# Fitting a minibinder to an archaeal winged-helix domain

We begin with a 91-residue minibinder lying against its target, an ArnR1-like winged helix-turn-helix domain-containing protein from Archaea.

Target: MSKTELNEDQRSILKALYKLAEPSGCKAIGEASQLSWRSVMGKMRGLSSQGLVEKPEKGKYIISEKGKEEIS

Starting design: SKEEEQEYEFMVDVYDAIDEKFPDADKYMSDSKVSSLIMNQFYYLYKKAGGNLSDKEFKAKKKRMVTAAVRFISRKIEAAKAKAEAAAKNQ

The predicted pose of the binder on its target:
């Protein structure tokens, strides 16, 4: 079915999480996605609300299975 | 920088506290305009605390800053809920 409407920054964050392959903080994600950690942190709520990321620990995120599907 | 590290730690603590307080927080905080307001409030609270804080000052002030930020965000979530109800009543 049609994928969730994501902008380029959100897709970059998901790809970064996939590449990191472990629970990562917004600073590490920002480095991997070439976004500031403030931008990453501000966008994480939208990704989480769509079930594309999970927060296994305080301040750390992983890509969900649904998130992996969004970036093929 | 030390200020950037302090701001990061502060924001992480706030978001963690919000997630504990509001399981449905993402519903009201995922919009980019809301995210921008929240980020501006973080900056405001950090500067209001003095900015450029020593480690000791930051440790002494962090709990109050987190509490203030959580209170601000909580009121925004509650206001968003109230506005949604008012719009539904066509008033």
């Amino acid at each position: 079915m049609s994928k969730t409407e994501l902008n380029e920054d959100q897709r970059s964050i998901l790809k970064a999480l996939y590449k990191l392959a472990e629970p990562s903080g917004c600073k590490a994600i920002g480095e991997a996605s070439q976004l500031s950690w403030r931008s990453v942190m501000g966008k994480m709520r939208g990704l989480s609300s769509q079930g594309l990321v999970e927060k296994p620990e305080k301040g750390k995120y992983i890509i969900s299975e649904k998130g992996k599907e969004e970036i093929s | 920088s030390k200020e950037e590290e302090q701001e990061y730690e502060f924001m992480v603590d706030v978001y963690d506290a919000i997630d504990e307080k509001f399981p449905d927080a993402d519903k009201y905080m995922s919009d980019s305009k809301v995210s921008s307001l929240i980020m501006n409030q973080f900056y405001y609270l950090y500067k209001k605390a003095g900015g450029n804080l020593s480690d000791k000052e930051f440790k002494a002030k962090k709990k109050r800053m987190v509490t203030a930020a959580v209170r601000f965000i909580s009121r925004k979530i509650e206001a968003a809920k109230a506005k949604a109800e008012a719009a539904a009543k066509n008033q």

The binder's first helix makes most of the contact. Its aliphatic and aromatic side chains rest on the target's W37 and M41, while its acidic ones pair with the target's K27, R38, R45, K55 and K58. The following loop and second helix reach the target around G42, R45 and S49.

Every structure and outcome here is a computational prediction, untested by experiment. We compare each variant with the template, the best design so far. Mutations are always in the binder.

## 1. D16→S

D16, in the first helix, forms a salt bridge with the target's K55 and rests against K58. Per the model, D16→S probably leaves affinity about where it is, so the template stays. Serine keeps the K58 contact but gives up the bridge, while the binder's Y43 gains a hydrogen bond to the target's R38. The bridge may be dispensable, or the new contact may compensate.

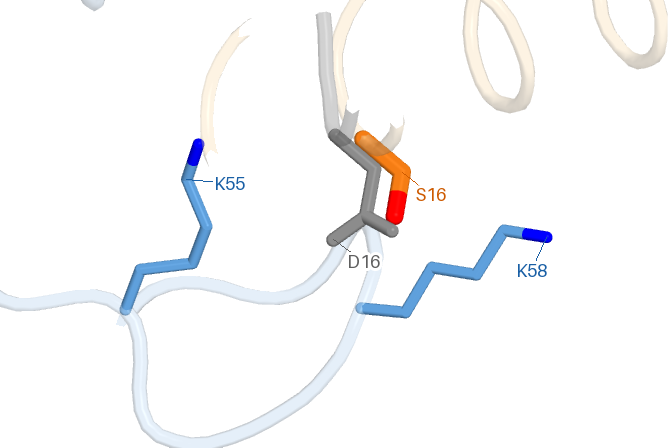
D16→S with the target's K55 and K58; in the close-ups, the old side chain is gray, the new one orange and target residues blue. Each close-up shows one of several predicted models, with close polar atoms joined by dashes; the description keeps to bonds found in a majority of the models.

## 2. A25→V

A25, in the loop, only grazes the target's R45. The binder with A25→V should bind more avidly, and it becomes the template. Valine settles against R45, although the binder's Y15 and D26 lose their polar links to that arginine, and D26 its hydrogen bond to the target's S48. Arginine has a long hydrocarbon stem, and covering it may outweigh those losses.

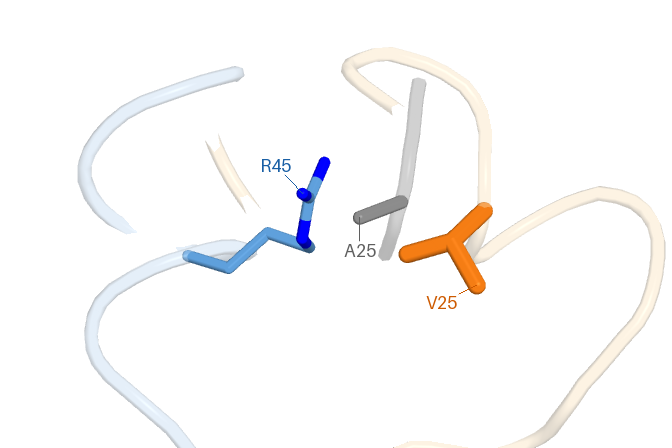
A25→V with the target's R45, the old binder superposed on the new pose.

## 3. Y8→E

Y8, in the first helix, lies against the target's K27, W37 and M41 and hydrogen-bonds to the backbone of C26. Introducing Y8→E decreases predicted affinity, and we drop it. Glutamate still touches K27 and W37 and forms a salt bridge with K27, but loses C26 and M41. A charge pair seems a poor substitute for tyrosine's ring and hydroxyl.

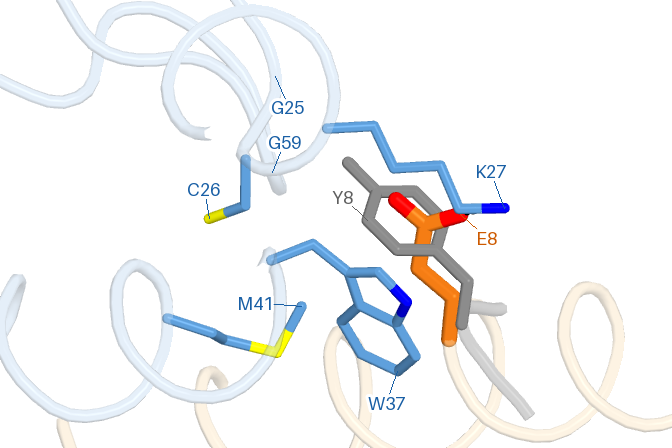
Y8→E with the target's C26, K27, W37 and M41.

## 4. M11→Q and D26→N

In the template, M11 of the first helix leans on the target's W37, and D26 in the loop just brushes S49. Per the model, M11→Q with D26→N probably boosts affinity, so both carry forward. Glutamine keeps the W37 contact, and asparagine now lies against R45. Closer coverage of that arginine may help, but we cannot divide the credit between the mutations.

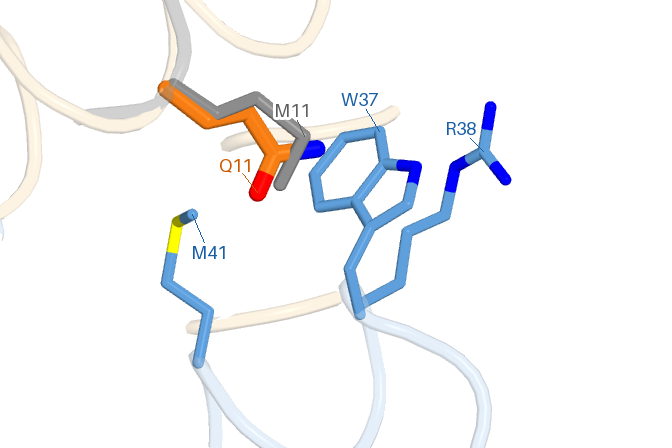
M11→Q with the target's W37, R38 and M41.

## 5. S35→A

S35, in the second helix, makes only glancing contact with the target's G42. The binder with S35→A should bind far less avidly, and the template stands. Alanine has no lasting contact with the target, and the binder's D19, F22 and V25 all lose contacts with R45. Perhaps the serine hydroxyl helps position this region; its own slight contact hardly explains so large an effect.

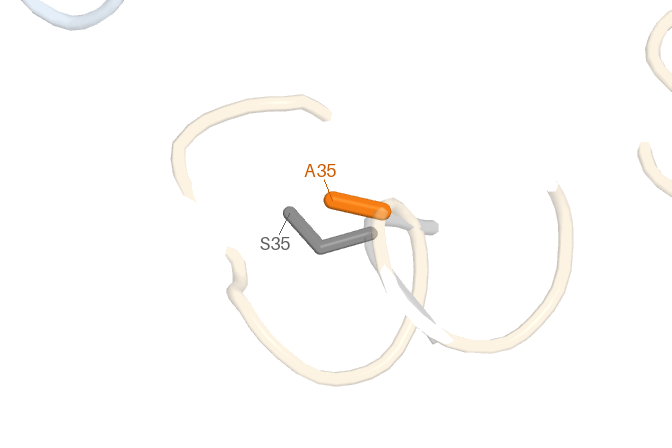
S35→A, the old binder superposed on the new pose, with no target residue near enough to draw.

## 6. D19→L

D19, in the first helix, lies against the target's R45 and forms salt bridges with both R45 and K55. Introducing D19→L sharply decreases predicted affinity, and we discard it. Leucine touches K55 but cannot pair with either charge, and the binder's F22 loses its backbone hydrogen bond to R45. The likely lesson is that this spot between basic residues needs a carboxylate.

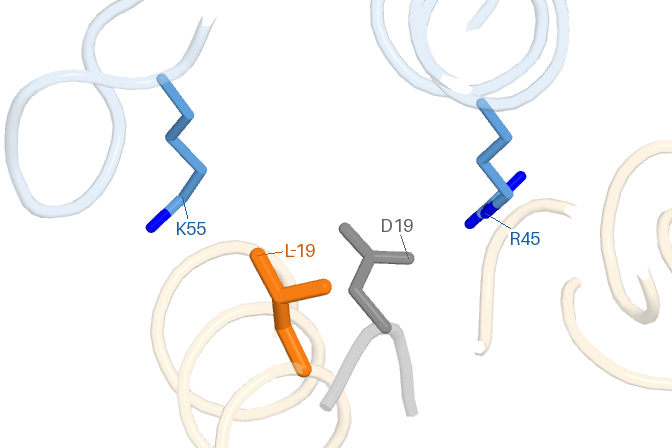
D19→L with the target's R45 and K55.

## 7. F22→M and S35→L

F22, in the loop, hydrogen-bonds through its backbone to the target's R45, while S35 skims G42. Per the model, F22→M with S35→L probably lowers affinity a great deal, so neither is kept. Methionine makes no persistent target contact, and leucine reaches M41. New hydrogen bonds appear elsewhere, but the binder's E4 and E7 come off W37. The binder may be sitting differently, and either mutation could be responsible.

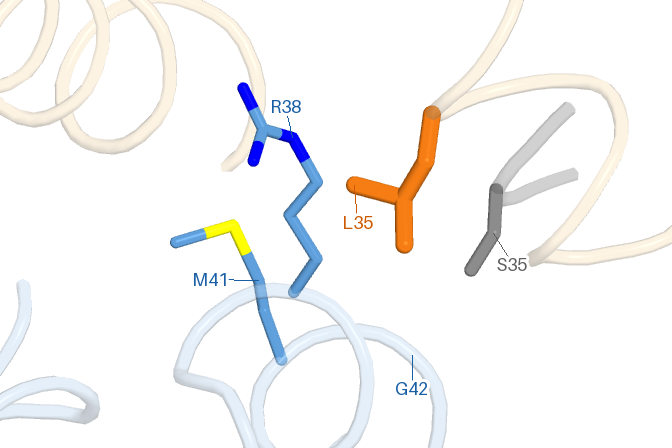
S35→L with the target's R38, M41 and G42.

## 8. Y15→F and D16→M

These neighbors in the first helix have different partners: Y15 rests on the target's M41, and D16 on K58 while pairing with K55. The binder with Y15→F and D16→M should bind far less avidly, and we keep the template. The model cannot place this variant with confidence, so we have no contacts to interpret. The lost hydroxyl, the exchange of an acid for a longer nonpolar chain, or both could matter.

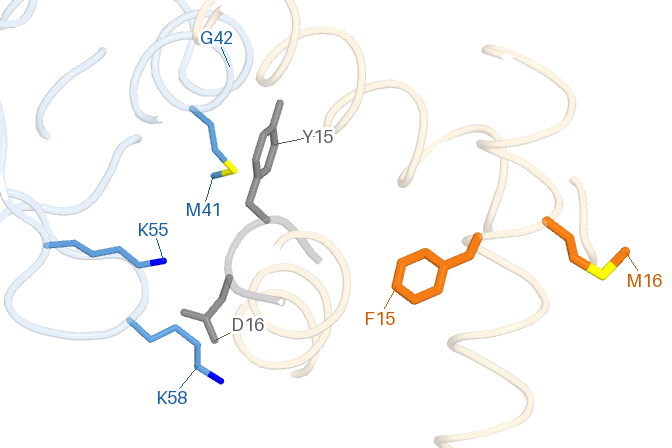
Y15→F and D16→M with the target's M41, G42, K55 and K58, the variant superposed on the template's pose.

## 9. V12→R and D16→Y

V12 and D16, a helical turn apart, both touch the target's K58, and D16 also pairs with K55. Introducing V12→R with D16→Y decreases predicted affinity, so both are dropped. Arginine contacts G59 instead of K58, and tyrosine lies against the lysines without a salt bridge. Extra bulk and positive charge plausibly suit this basic loop poorly, though we cannot separate the effects.

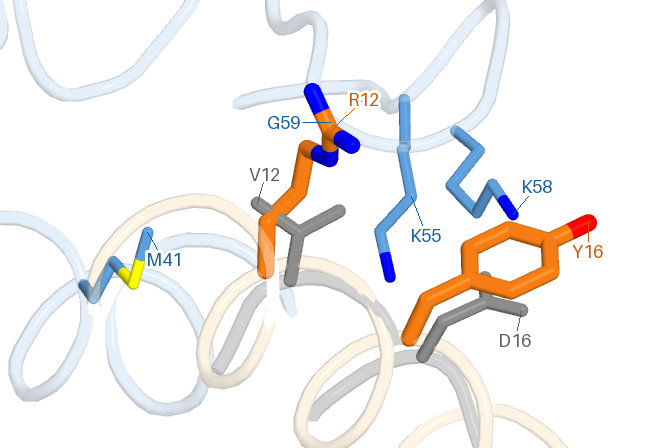
V12→R and D16→Y with the target's M41, K55, K58 and G59.

## 10. Y15→D

We return to Y15, whose ring sits on the target's M41. Per the model, Y15→D probably lowers affinity severely, and the template stays. Aspartate leaves M41 and forms a salt bridge with R45, while the binder's D19 and F22 lose their hold on that arginine. The binder's K63 also comes near the like-charged K58 of the target. The new acid seems to compete with D19 while sacrificing a useful nonpolar contact.

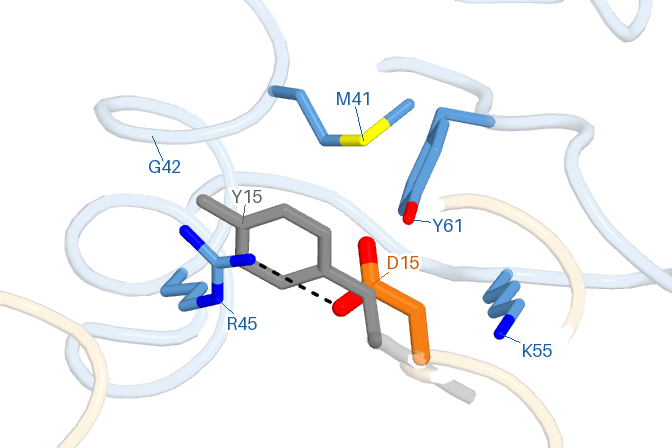
Y15→D with the target's M41, R45, K55 and Y61.

## 11. Y8→W

Y8, recall, reaches the target's C26 backbone while touching K27, W37 and M41. The binder with Y8→W should bind much less avidly, so we set it aside. Tryptophan retains K27 and W37 but loses C26 and M41, just as glutamate does. Being aromatic is apparently not enough; the site seems to favor tyrosine's particular shape and reach.

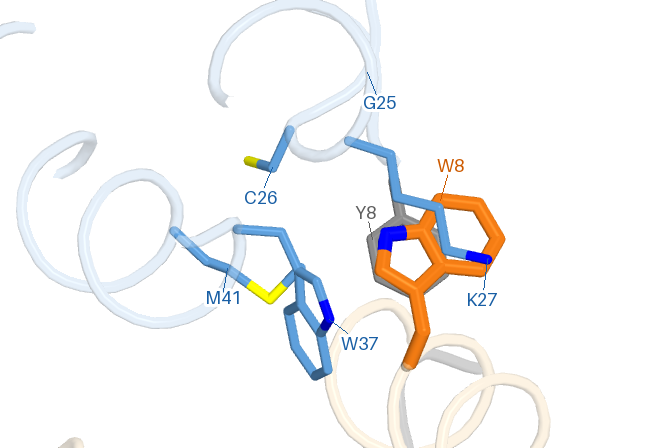
Y8→W with the target's C26, K27, W37 and M41.

## 12. Y8→F and D19→T

This variant alters both Y8, with its hydrogen bond to the target's C26, and D19, with its bridges to R45 and K55. Introducing Y8→F with D19→T greatly decreases predicted affinity, and neither carries forward. Phenylalanine preserves the ring contacts but lacks the hydrogen bond, and threonine scarcely reaches R45 or K55. The binder's D31 picks up a bridge to R45, apparently without making up the loss. Given the leucine result, removing D19 could suffice, so this does not isolate the value of Y8's hydroxyl.

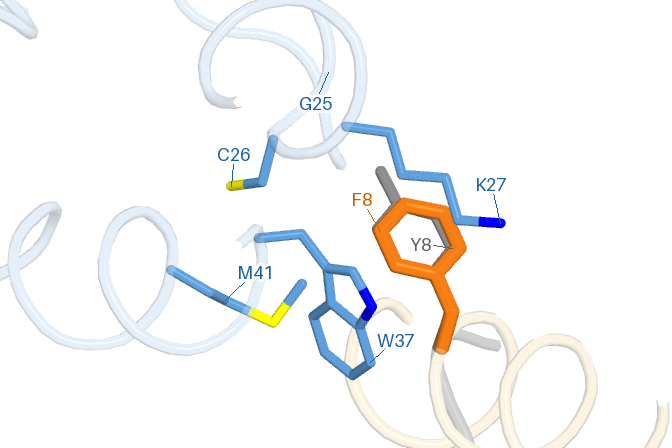
Y8→F with the target's C26, K27, W37 and M41.

## 13. E7→R

E7, early in the first helix, touches the target's W37 and forms a salt bridge with R38. Per the model, E7→R probably lowers affinity, and we leave it behind. The new arginine lies against both residues, bringing positive charges together. Repulsion is the likely cost, even though the binder's E4 takes over the pairing with R38.

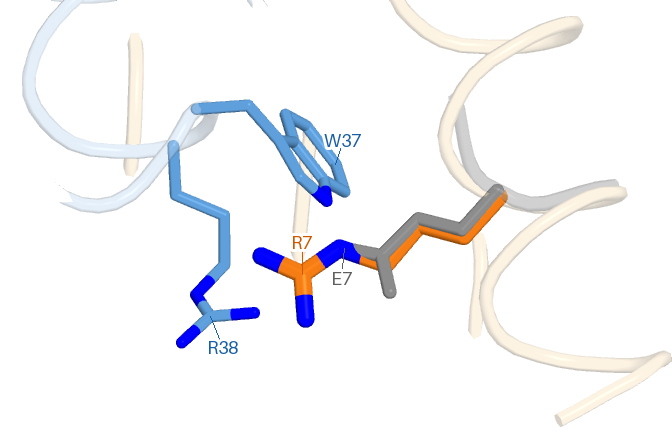
E7→R with the target's W37 and R38.

## 14. K89→A

K89, near the end of the third helix, has no regular contact with the target. The binder with K89→A should bind about as avidly as the template, which we retain. Alanine makes no contact either, and although the binder's D19 nestles less closely against the target's R45, its salt bridges remain. This position probably contributes little to recognition.

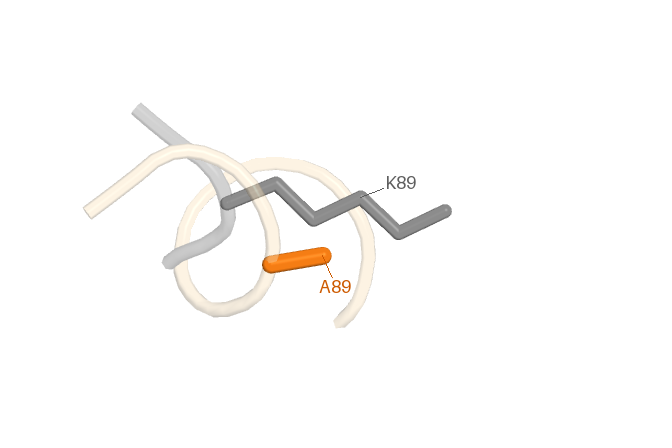
K89→A, with no target residue near enough to draw.

## 15. V34→I

V34, in the second helix, likewise has no lasting contact with the target. Introducing V34→I increases predicted affinity, giving us a new template. Isoleucine also stays off the target, but the binder's N26 gains a hydrogen bond to the backbone of the target's G46, and D31 comes against K43 and R45. F22 loses its backbone bond to R45. The extra methylene may act indirectly, adjusting how the loop and second helix sit.

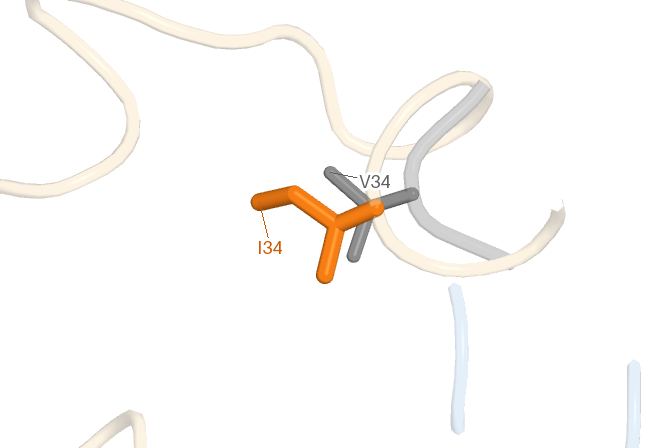
V34→I, with no target residue near enough to draw.

## 16. D16→H

In this template, D16 still pairs with the target's K55 and touches K58. Per the model, D16→H probably lowers affinity, so aspartate stays. Histidine keeps K58 and hydrogen-bonds to K55. The loop gains backbone bonds to R45, but the binder's Y15, N26 and D31 lose contacts with R45, G46 and G42, respectively. Since serine is tolerated in an earlier template, bulk may matter more here than the missing charge.

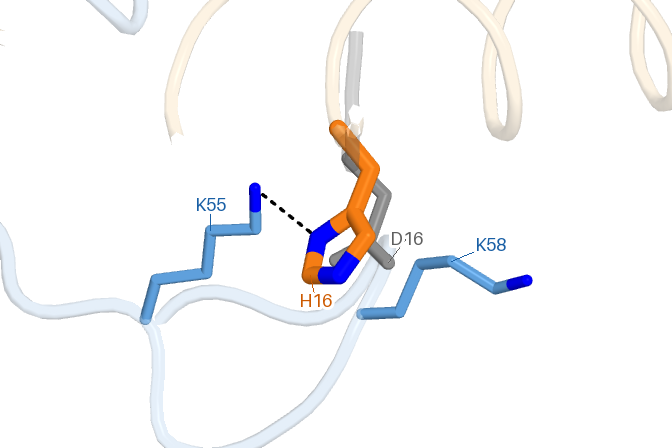
D16→H with the target's K55 and K58.

## What this target wants

The best design is variant 15, carrying M11→Q, A25→V, D26→N and V34→I. Its interface is modelled with confidence, and it is predicted to bind far better than the starting design.

Final design: SKEEEQEYEFQVDVYDAIDEKFPDVNKYMSDSKISSLIMNQFYYLYKKAGGNLSDKEFKAKKKRMVTAAVRFISRKIEAAKAKAEAAAKNQ

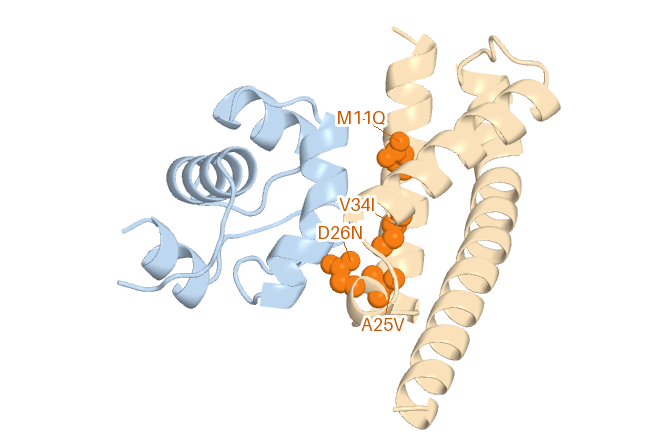
The final complex, with the target pale blue, the binder pale orange and side chains that differ from the start as orange spheres.

The predictions favor a first helix that covers the target's W37 and M41, with tyrosines at binder positions 8 and 15; glutamine fits at 11. Around that patch, they favor acids facing the target's basic residues, especially D19 between R45 and K55, and E7 opposite R38. Position 16 appears to want a small side chain, acidic or not.

They also favor enclosing the target's R45 with the binder's V25, N26 and D31, with isoleucine at 34 and serine at 35 in apparent supporting roles. What they discourage is replacing either tyrosine, removing the charge at 19, adding bulk at 16, or setting a positive charge against R38. Even a new salt bridge can be a poor trade when it displaces a well-fitted ring.